Interviewer: A tryptophan stands out on this helical site. What protein does it belong to?

Designer: A tetracyclin repressor-like C-terminal domain-containing protein from Actinomycetes. All the structures and binding effects we discuss are predicted by computation, not measured.

Interviewer: The target sequence is: MRSKCAAQGTGDVVADLREVMTKAVDLLGRPPWGPLYQALIGEAQHDPEVAAALNRRFIEPQAADTLTRLKAAKDRGELAGDFDIDLAFDILSGPLYYRLLITQQPITYDYIDRVLRAVFAGMSPRSGMSTT

The starting minibinder, 91 residues long, is: MDIKSKKKKLKKLKKILSKYYDDEENQPPSNLIEIFLEALERNEKRGDHKFSEFFNYFKKFEKLVKEMEDFFEDDEDGDDEEEEEEEEEEE

Here is the predicted structure of the unmutated complex.
Amino acid sequence: MRSKCAAQGTGDVVADLREVMTKAVDLLGRPPWGPLYQALIGEAQHDPEVAAALNRRFIEPQAADTLTRLKAAKDRGELAGDFDIDLAFDILSGPLYYRLLITQQPITYDYIDRVLRAVFAGMSPRSGMSTT
Amino acid sequence: MDIKSKKKKLKKLKKILSKYYDDEENQPPSNLIEIFLEALERNEKRGDHKFSEFFNYFKKFEKLVKEMEDFFEDDEDGDDEEEEEEEEEEE
Repeated sequence: MRSKCAAQGTGDVVADLREVMTKAVDLLGRPPWGPLYQALIGEAQHDPEVAAALNRRFIEPQAADTLTRLKAAKDRGELAGDFDIDLAFDILSGPLYYRLLITQQPITYDYIDRVLRAVFAGMSPRSGMSTT
Repeated sequence: MDIKSKKKKLKKLKKILSKYYDDEENQPPSNLIEIFLEALERNEKRGDHKFSEFFNYFKKFEKLVKEMEDFFEDDEDGDDEEEEEEEEEEE
């Protein structure tokens, strides 16, 4: 049943994205994959072929699921009409890379929940604009 | 430093990762392993600037996975320890 629901919105964009980001935590926040991915990114900084392979064969496929869910939510009217999908993806992804590469602090389920709340608290049609 | 030592370490890593592979979803790990092996081979051919740095992450990773194996006890039947000791003593 779960694998059938891939990329399909459920009418709750935050829940859909939490599912995706939970998998990112399981991958990046735990050995053995976090250190491996960190090492690959380091090599990509000075080998363009590694950078291209990493982007095309790993990063882009991982991003596509998130972008599809965001597009579906926007098509359903769950997001503001001017919602910037590409920026939202960067804001959802950036904190993971910041902790993986810069601070080396833990990437946890609680952290992802805080990121999601920050991104969507002011952008949902329900939660928007009470302060304006 | 030499290609034989690097390939031996990669085989070890692949063996360790394949155990977690069976327990987890079949998602990114196989793609990452393949890209990692390709990157290592390219690093070797370029006459290398940062290979030992790359390899150091690799060794840290190997140790972390061994700790997880000890935690689960499924993979602590002693074969890895005997193999490692016999390689030191082999010749």

Each variant makes replacements in the incumbent, the best binder so far. Would glutamate 34 to tyrosine with phenylalanine 54 to glutamate be worth keeping?

Designer: Not especially; predicted binding barely changes. The starting design has no reliable placement on the target. Here Tyr34 only grazes the target's Arg57 and Glu54 finds no lasting partner, so the start remains the incumbent.

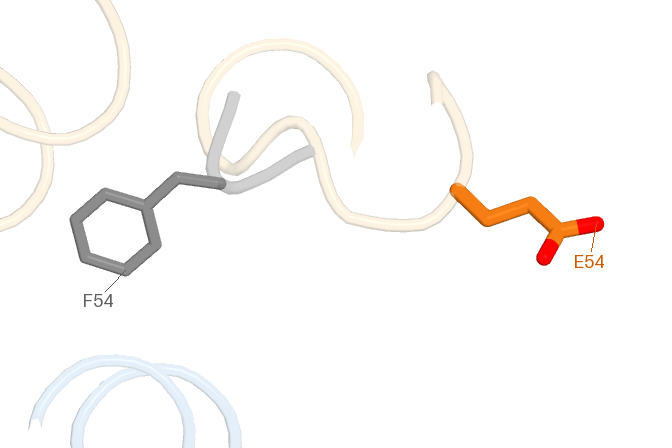
Phenylalanine 54 to glutamate, with the old side chain gray and the new one orange; target residues would be blue, but none is close enough to draw. Dashes in these pictures mark polar contacts in a single prediction; the discussion ignores those that don't recur across predictions.

Interviewer: What's the effect of leucine 32 to glutamine with arginine 42 to tyrosine?

Designer: Negative, in the prediction. Neither this variant nor the incumbent docks convincingly, so contacts can't explain the decline.

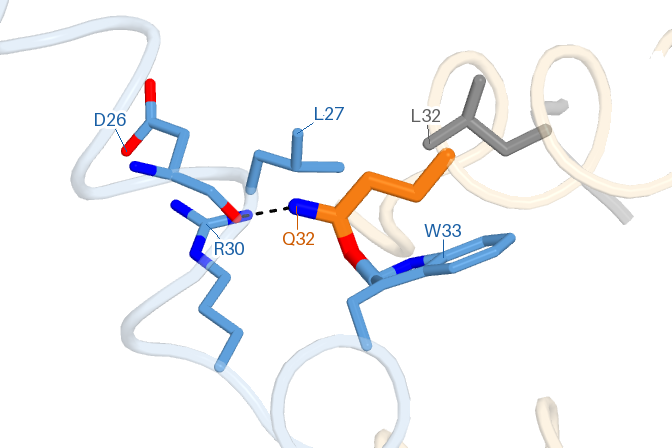
Leucine 32 to glutamine, with the target's Asp26, Leu27, Arg30 and Trp33.

Interviewer: How do proline 28 to alanine and leucine 32 to arginine affect recognition?

Designer: Predicted recognition suffers, again without a trustworthy pose. Both this variant and the previous one make position 32 polar, which may matter, but neither isolates it.

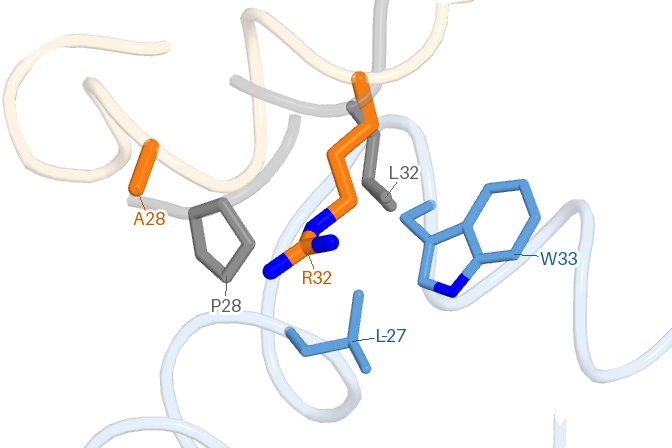
Proline 28 to alanine and leucine 32 to arginine, with the target's Leu27 and Trp33.

Interviewer: Would asparagine 31 to alanine with glutamate 38 to isoleucine be worth adopting?

Designer: Yes, predicted binding improves, and this becomes the incumbent. A pose emerges with Ala31, in the binder's second helix, against the target's Arg57, while Ile38 brushes its Glu49, Val50, Ala53 and Arg57. Alanine favors a helix, and losing Glu38 may spare repulsion from Glu49, but I can't divide the credit.

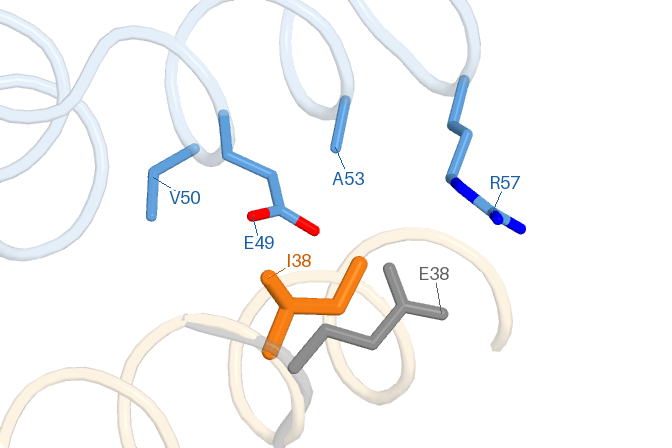
Glutamate 38 to isoleucine, with the target's Glu49, Val50, Ala53 and Arg57.

Interviewer: What's the effect of proline 29 to serine with isoleucine 33 to leucine?

Designer: Positive, as modelled, and both carry forward. Pro29 touches the target's Leu27 and Trp33, whereas serine touches only Trp33. The binder's residue 33 meets that tryptophan either way. In the third helix, the binder's Phe58 gains the target's Pro32 while its Phe61 leaves Trp33. The contacts give no clear reason; perhaps the new pair suits the helix better.

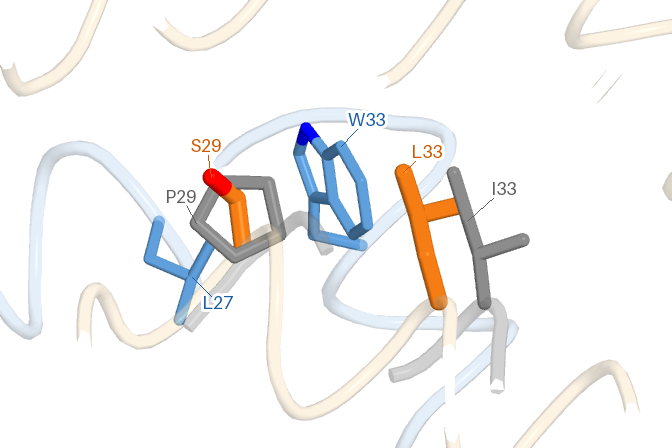
Proline 29 to serine and isoleucine 33 to leucine, with the target's Leu27 and Trp33.

Interviewer: Help me understand what proline 28 to lysine does for recognition.

Designer: Predicted recognition improves greatly, giving a new incumbent. Lysine keeps proline's contacts with the target's Phe58 and Gln62 and adds Leu27, plausibly through its long hydrocarbon stem. The binder's Tyr21 now hydrogen-bonds to the target's Trp33, and its Glu24 and Glu25 form salt bridges with the target's Lys23 and Arg30, respectively. Although the binder's Phe58 loses the target's Leu36, this whole end of the helix seems better seated.

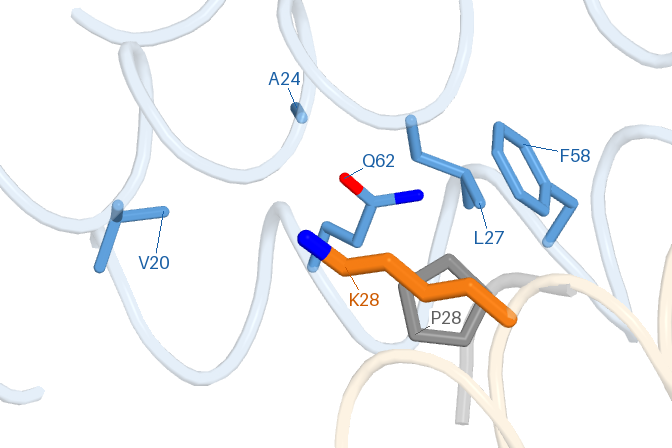
Proline 28 to lysine, with the target's Val20, Ala24, Leu27, Phe58 and Gln62.

Interviewer: Would you keep leucine 32 to valine with isoleucine 38 to tyrosine?

Designer: No, predicted binding declines sharply and the pose becomes unreliable. The incumbent's Leu32 nestles among the target's aromatic Trp33, Tyr37 and Phe58, while Ile38 skims its Val50, Ala53 and Arg57. Valine may be too short, tyrosine too bulky, or both.

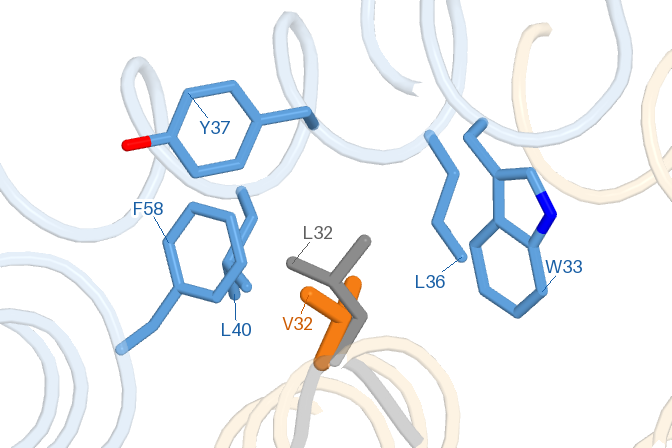
Leucine 32 to valine, with the target's Trp33, Leu36, Tyr37, Leu40 and Phe58.

Interviewer: What's the verdict on arginine 46 to leucine?

Designer: Negative, by prediction. Arg46 forms a salt bridge with the target's Glu43; leucine still touches that residue but can't complement its charge. Other contacts shift, and the binder's Glu25 loses its bridge to the target's Arg30. I infer that positive charge is useful at 46, so arginine stays.

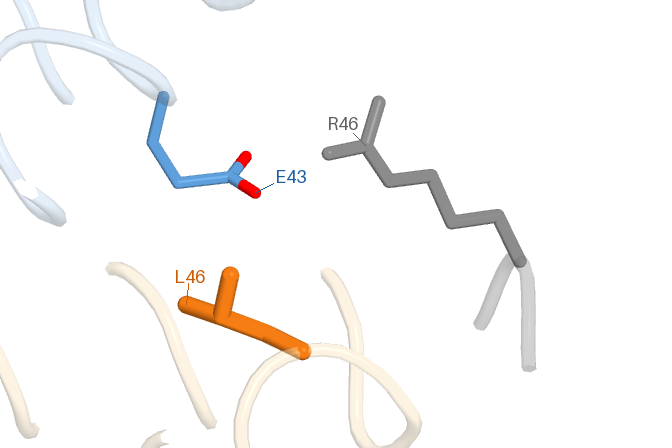
Arginine 46 to leucine, with the target's Glu43.

Interviewer: How does recognition respond to leucine 17 to phenylalanine with aspartate 23 to glycine?

Designer: It looks essentially the same in the model, so the incumbent stands. Either side chain at 17, in the first helix, rests against the target's Trp33, and position 23 has no lasting partner before or after. The binder's Asp22 takes over from Glu24 in pairing with the target's Lys23.

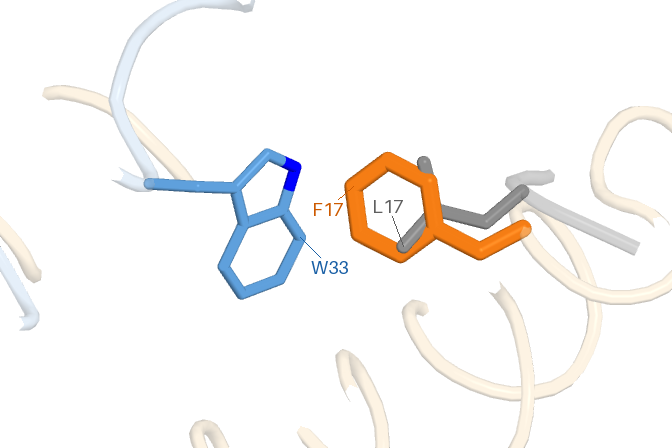
Leucine 17 to phenylalanine, with the target's Trp33.

Interviewer: Are leucine 17 to methionine, isoleucine 35 to leucine and isoleucine 38 to valine worth keeping together?

Designer: No, computed binding declines. Met17 retains the target's Trp33, and Leu35 retains its Leu40, Ala53, Leu54 and Arg57. The shorter Val38 grazes only Val50, losing Ala53 and Arg57, and the binder's Ala39 loses Val50. Looser packing is plausible, though no single replacement can be blamed.

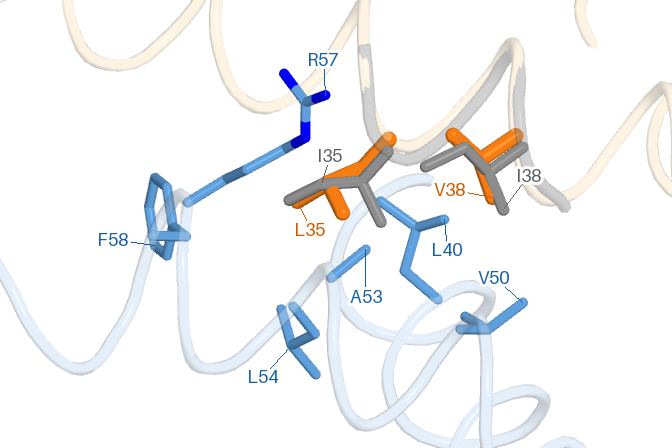
Isoleucine 35 to leucine and isoleucine 38 to valine, with the target's Leu40, Val50, Ala53, Leu54, Arg57 and Phe58.

Interviewer: Alanine 39 to valine?

Designer: Negative, as computed. Alanine touches the target's Val50, and valine adds Leu40 and Glu43. But the binder's Asn43 loses its hydrogen bond to the target's Glu43, and its Phe51 loses the target's Leu40. The branched side chain probably crowds its neighbors, so alanine stays.

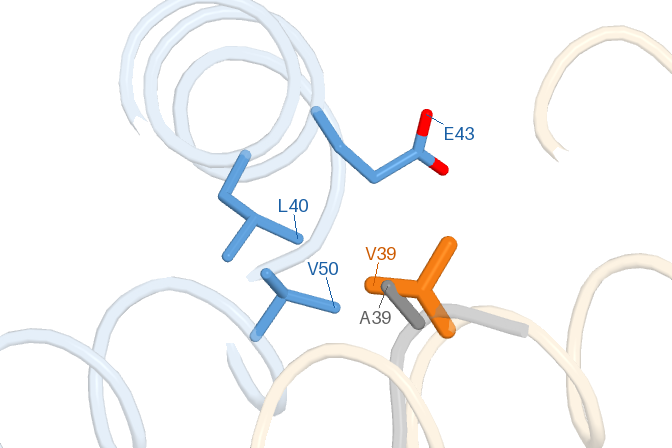
Alanine 39 to valine, with the target's Leu40, Glu43 and Val50.

Interviewer: What happens to recognition with arginine 42 to lysine, leucine 64 to aspartate and valine 65 to isoleucine?

Designer: It is predicted to improve, and all three enter the incumbent. Arg42 lies against the target's Asp47 and Glu49 but forms a salt bridge only with Asp47; lysine bridges both. The binder's Ile38 also settles against Glu49. Positions 64 and 65, in the third helix, make no lasting target contact either way. Lysine is the tempting explanation, but the others could help indirectly.

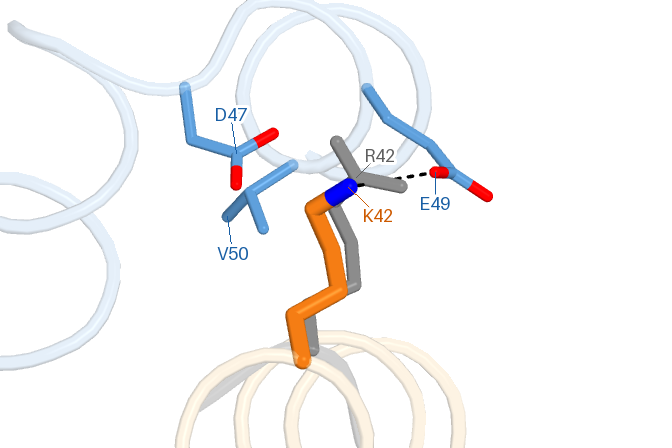
Arginine 42 to lysine, with the target's Asp47, Glu49 and Val50.

Interviewer: Would you adopt isoleucine 35 to threonine, alanine 39 to valine and methionine 68 to leucine?

Designer: No, predicted binding falls steeply. Thr35 loses the target's Arg57 and puts a hydroxyl against its nonpolar Leu40, Ala53 and Leu54. Val39 presses on the target's Leu40, Glu43 and Val50, which alanine only brushes, and the binder's Phe51 again loses Leu40. Position 68 stays off the interface. Threonine may compound the cost already seen with valine.

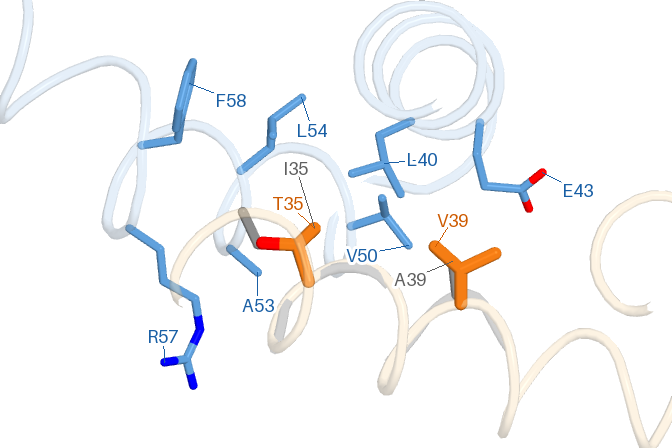
Isoleucine 35 to threonine and alanine 39 to valine, with the target's Leu40, Glu43, Val50, Ala53, Leu54, Arg57 and Phe58.

Interviewer: What's the effect of serine 29 to isoleucine with phenylalanine 51 to asparagine?

Designer: Strongly negative, in the prediction. Ile29 keeps the target's Trp33 and adds Leu27. In the third helix, Phe51 covers the target's Ala39, Leu40 and Glu43, whereas asparagine holds on to none of them. The binder's Glu25 and Lys50 also lose their salt bridges. I suspect the missing ring, though isoleucine could contribute.

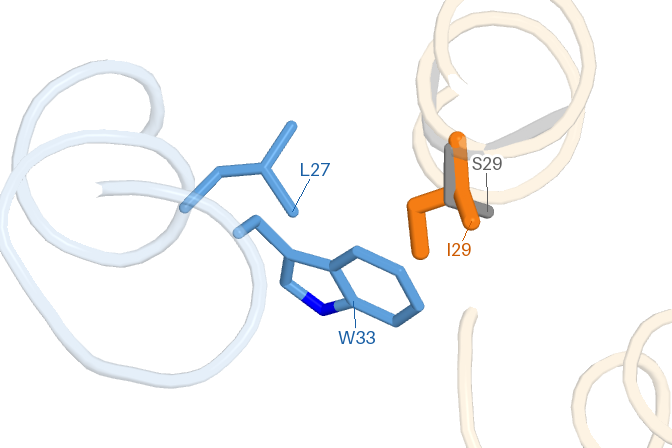
Serine 29 to isoleucine, with the target's Leu27 and Trp33.

Interviewer: How do alanine 31 to glutamate, lysine 42 to glutamate and phenylalanine 54 to tyrosine affect recognition?

Designer: Modelled recognition suffers. Glu31 gains a salt bridge with the target's Arg57, but the binder's Glu34 loses its own. Glu42 gives up lysine's bridges and sets a negative charge beside the target's Asp47. Tyr54 keeps the target's Ala39 but loses Pro35 and Leu36. Repulsion and poorer packing could both be responsible.

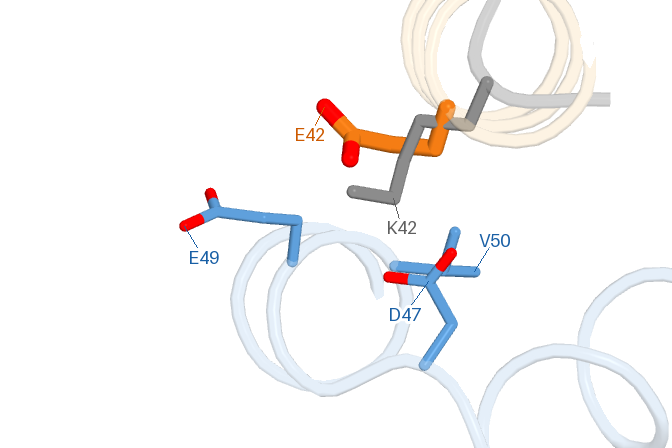
Lysine 42 to glutamate, with the target's Asp47, Glu49 and Val50.

Interviewer: Is it worth keeping serine 29 to isoleucine with phenylalanine 51 to serine and phenylalanine 58 to tyrosine?

Designer: No, expected binding drops a long way. Ile29 again adds the target's Leu27, but Ser51 abandons the patch around its Leu40, and Tyr58 loses phenylalanine's hold on its Pro32 and Leu36. The binder's Leu32 also leaves Trp33. These surfaces seem to prefer nonpolar rings, although the replacements aren't separated.

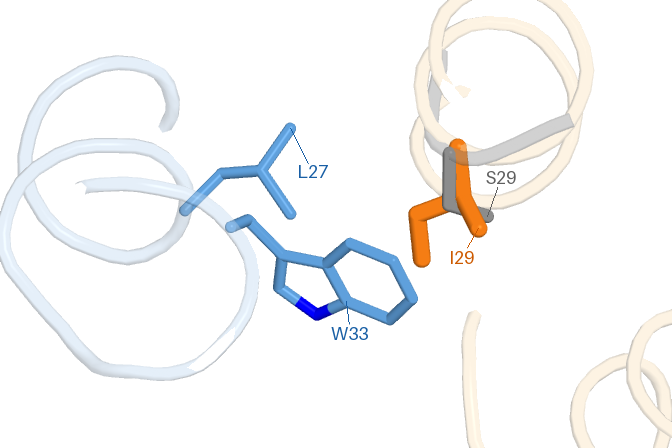
Serine 29 to isoleucine, with the target's Leu27 and Trp33.

Interviewer: And the effect of phenylalanine 51 to glutamine with phenylalanine 61 to isoleucine?

Designer: Negative, the model says. Ile61 keeps the target's Pro32 and adds Leu36, but Gln51 has no lasting partner, and the binder's Glu34 and Arg46 lose their salt bridges. Each polar replacement at 51 has accompanied a decline, here without Ile29, which strengthens the case for phenylalanine without isolating it.

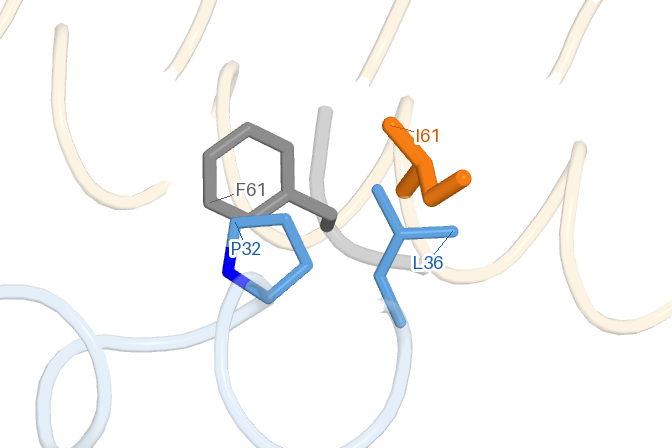
Phenylalanine 61 to isoleucine, with the target's Pro32 and Leu36.

Interviewer: Help me understand how tyrosine 21 to arginine affects recognition.

Designer: Predicted recognition suffers badly. From the loop after the first helix, Tyr21 lies against the target's Leu27 and Trp33 and hydrogen-bonds to the tryptophan. Arginine does none of this. The binder's Glu25 also loses its bridge to the target's Arg30, and its Lys28 loses Leu27. Tyrosine appears to anchor this corner, and it stays.

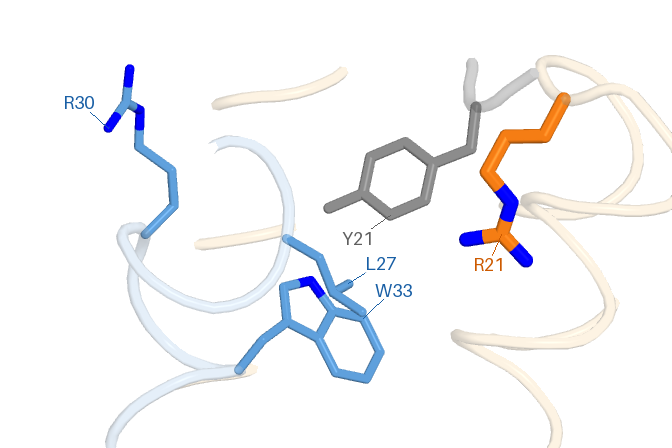
Tyrosine 21 to arginine, with the target's Leu27, Arg30 and Trp33.

Interviewer: Would glutamate 34 to asparagine be worth adopting?

Designer: Not especially; predicted binding barely changes, and the incumbent stands. A salt bridge with the target's Arg57 gives way to a glancing touch. Perhaps water competes for those charges, leaving the bridge worth little.

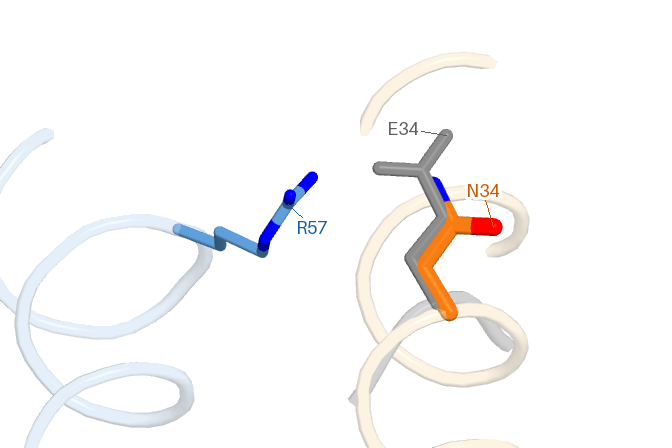
Glutamate 34 to asparagine, with the target's Arg57.

Interviewer: Which design comes out best?

Designer: The one that acquires Lys28, Ser29, Ala31, Leu33, Ile38, Lys42, Asp64 and Ile65. It is predicted to bind far better than the start, with a confidently modelled interface. Its sequence is: MDIKSKKKKLKKLKKILSKYYDDEENQKSSALLEIFLIALEKNEKRGDHKFSEFFNYFKKFEKDIKEMEDFFEDDEDGDDEEEEEEEEEEE

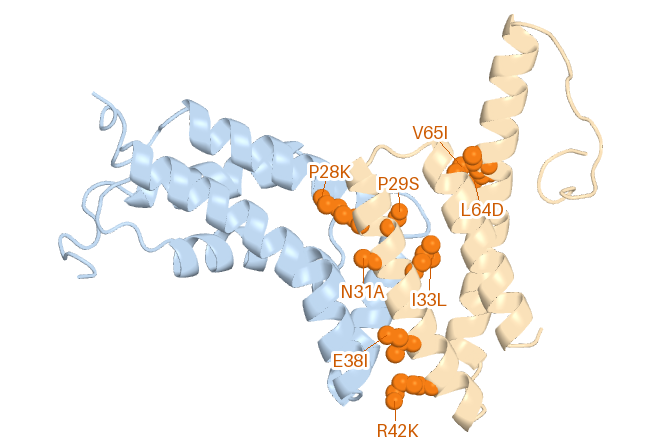
The final complex, with the target pale blue, the binder pale orange and the side chains that differ from the start as orange spheres.

Interviewer: So what does this target want from a binder?

Designer: The predictions favor nonpolar packing bordered by complementary charges. Around the target's Trp33 and Leu27, they favor Tyr21 for its ring and hydrogen bond, Lys28 for its reach, and Leu32 among the aromatics. Farther along, they favor nonpolar Ile35 against the target's Leu40 and Leu54, a small Ala39, and phenylalanines at 51, 54 and 58 over the stretch from the target's Pro32 to Leu40. Positive side chains at binder positions 42 and 46 suit the target's Asp47, Glu49 and Glu43, while the charge at 34 seems dispensable.

The clearest things to avoid, from single replacements, are proline at 28, arginine at 21, valine at 39 and leucine at 46. Less certainly, the predictions disfavor polar residues at 32, 35 and 51, a shorter side chain at 32, and negative charge at 42.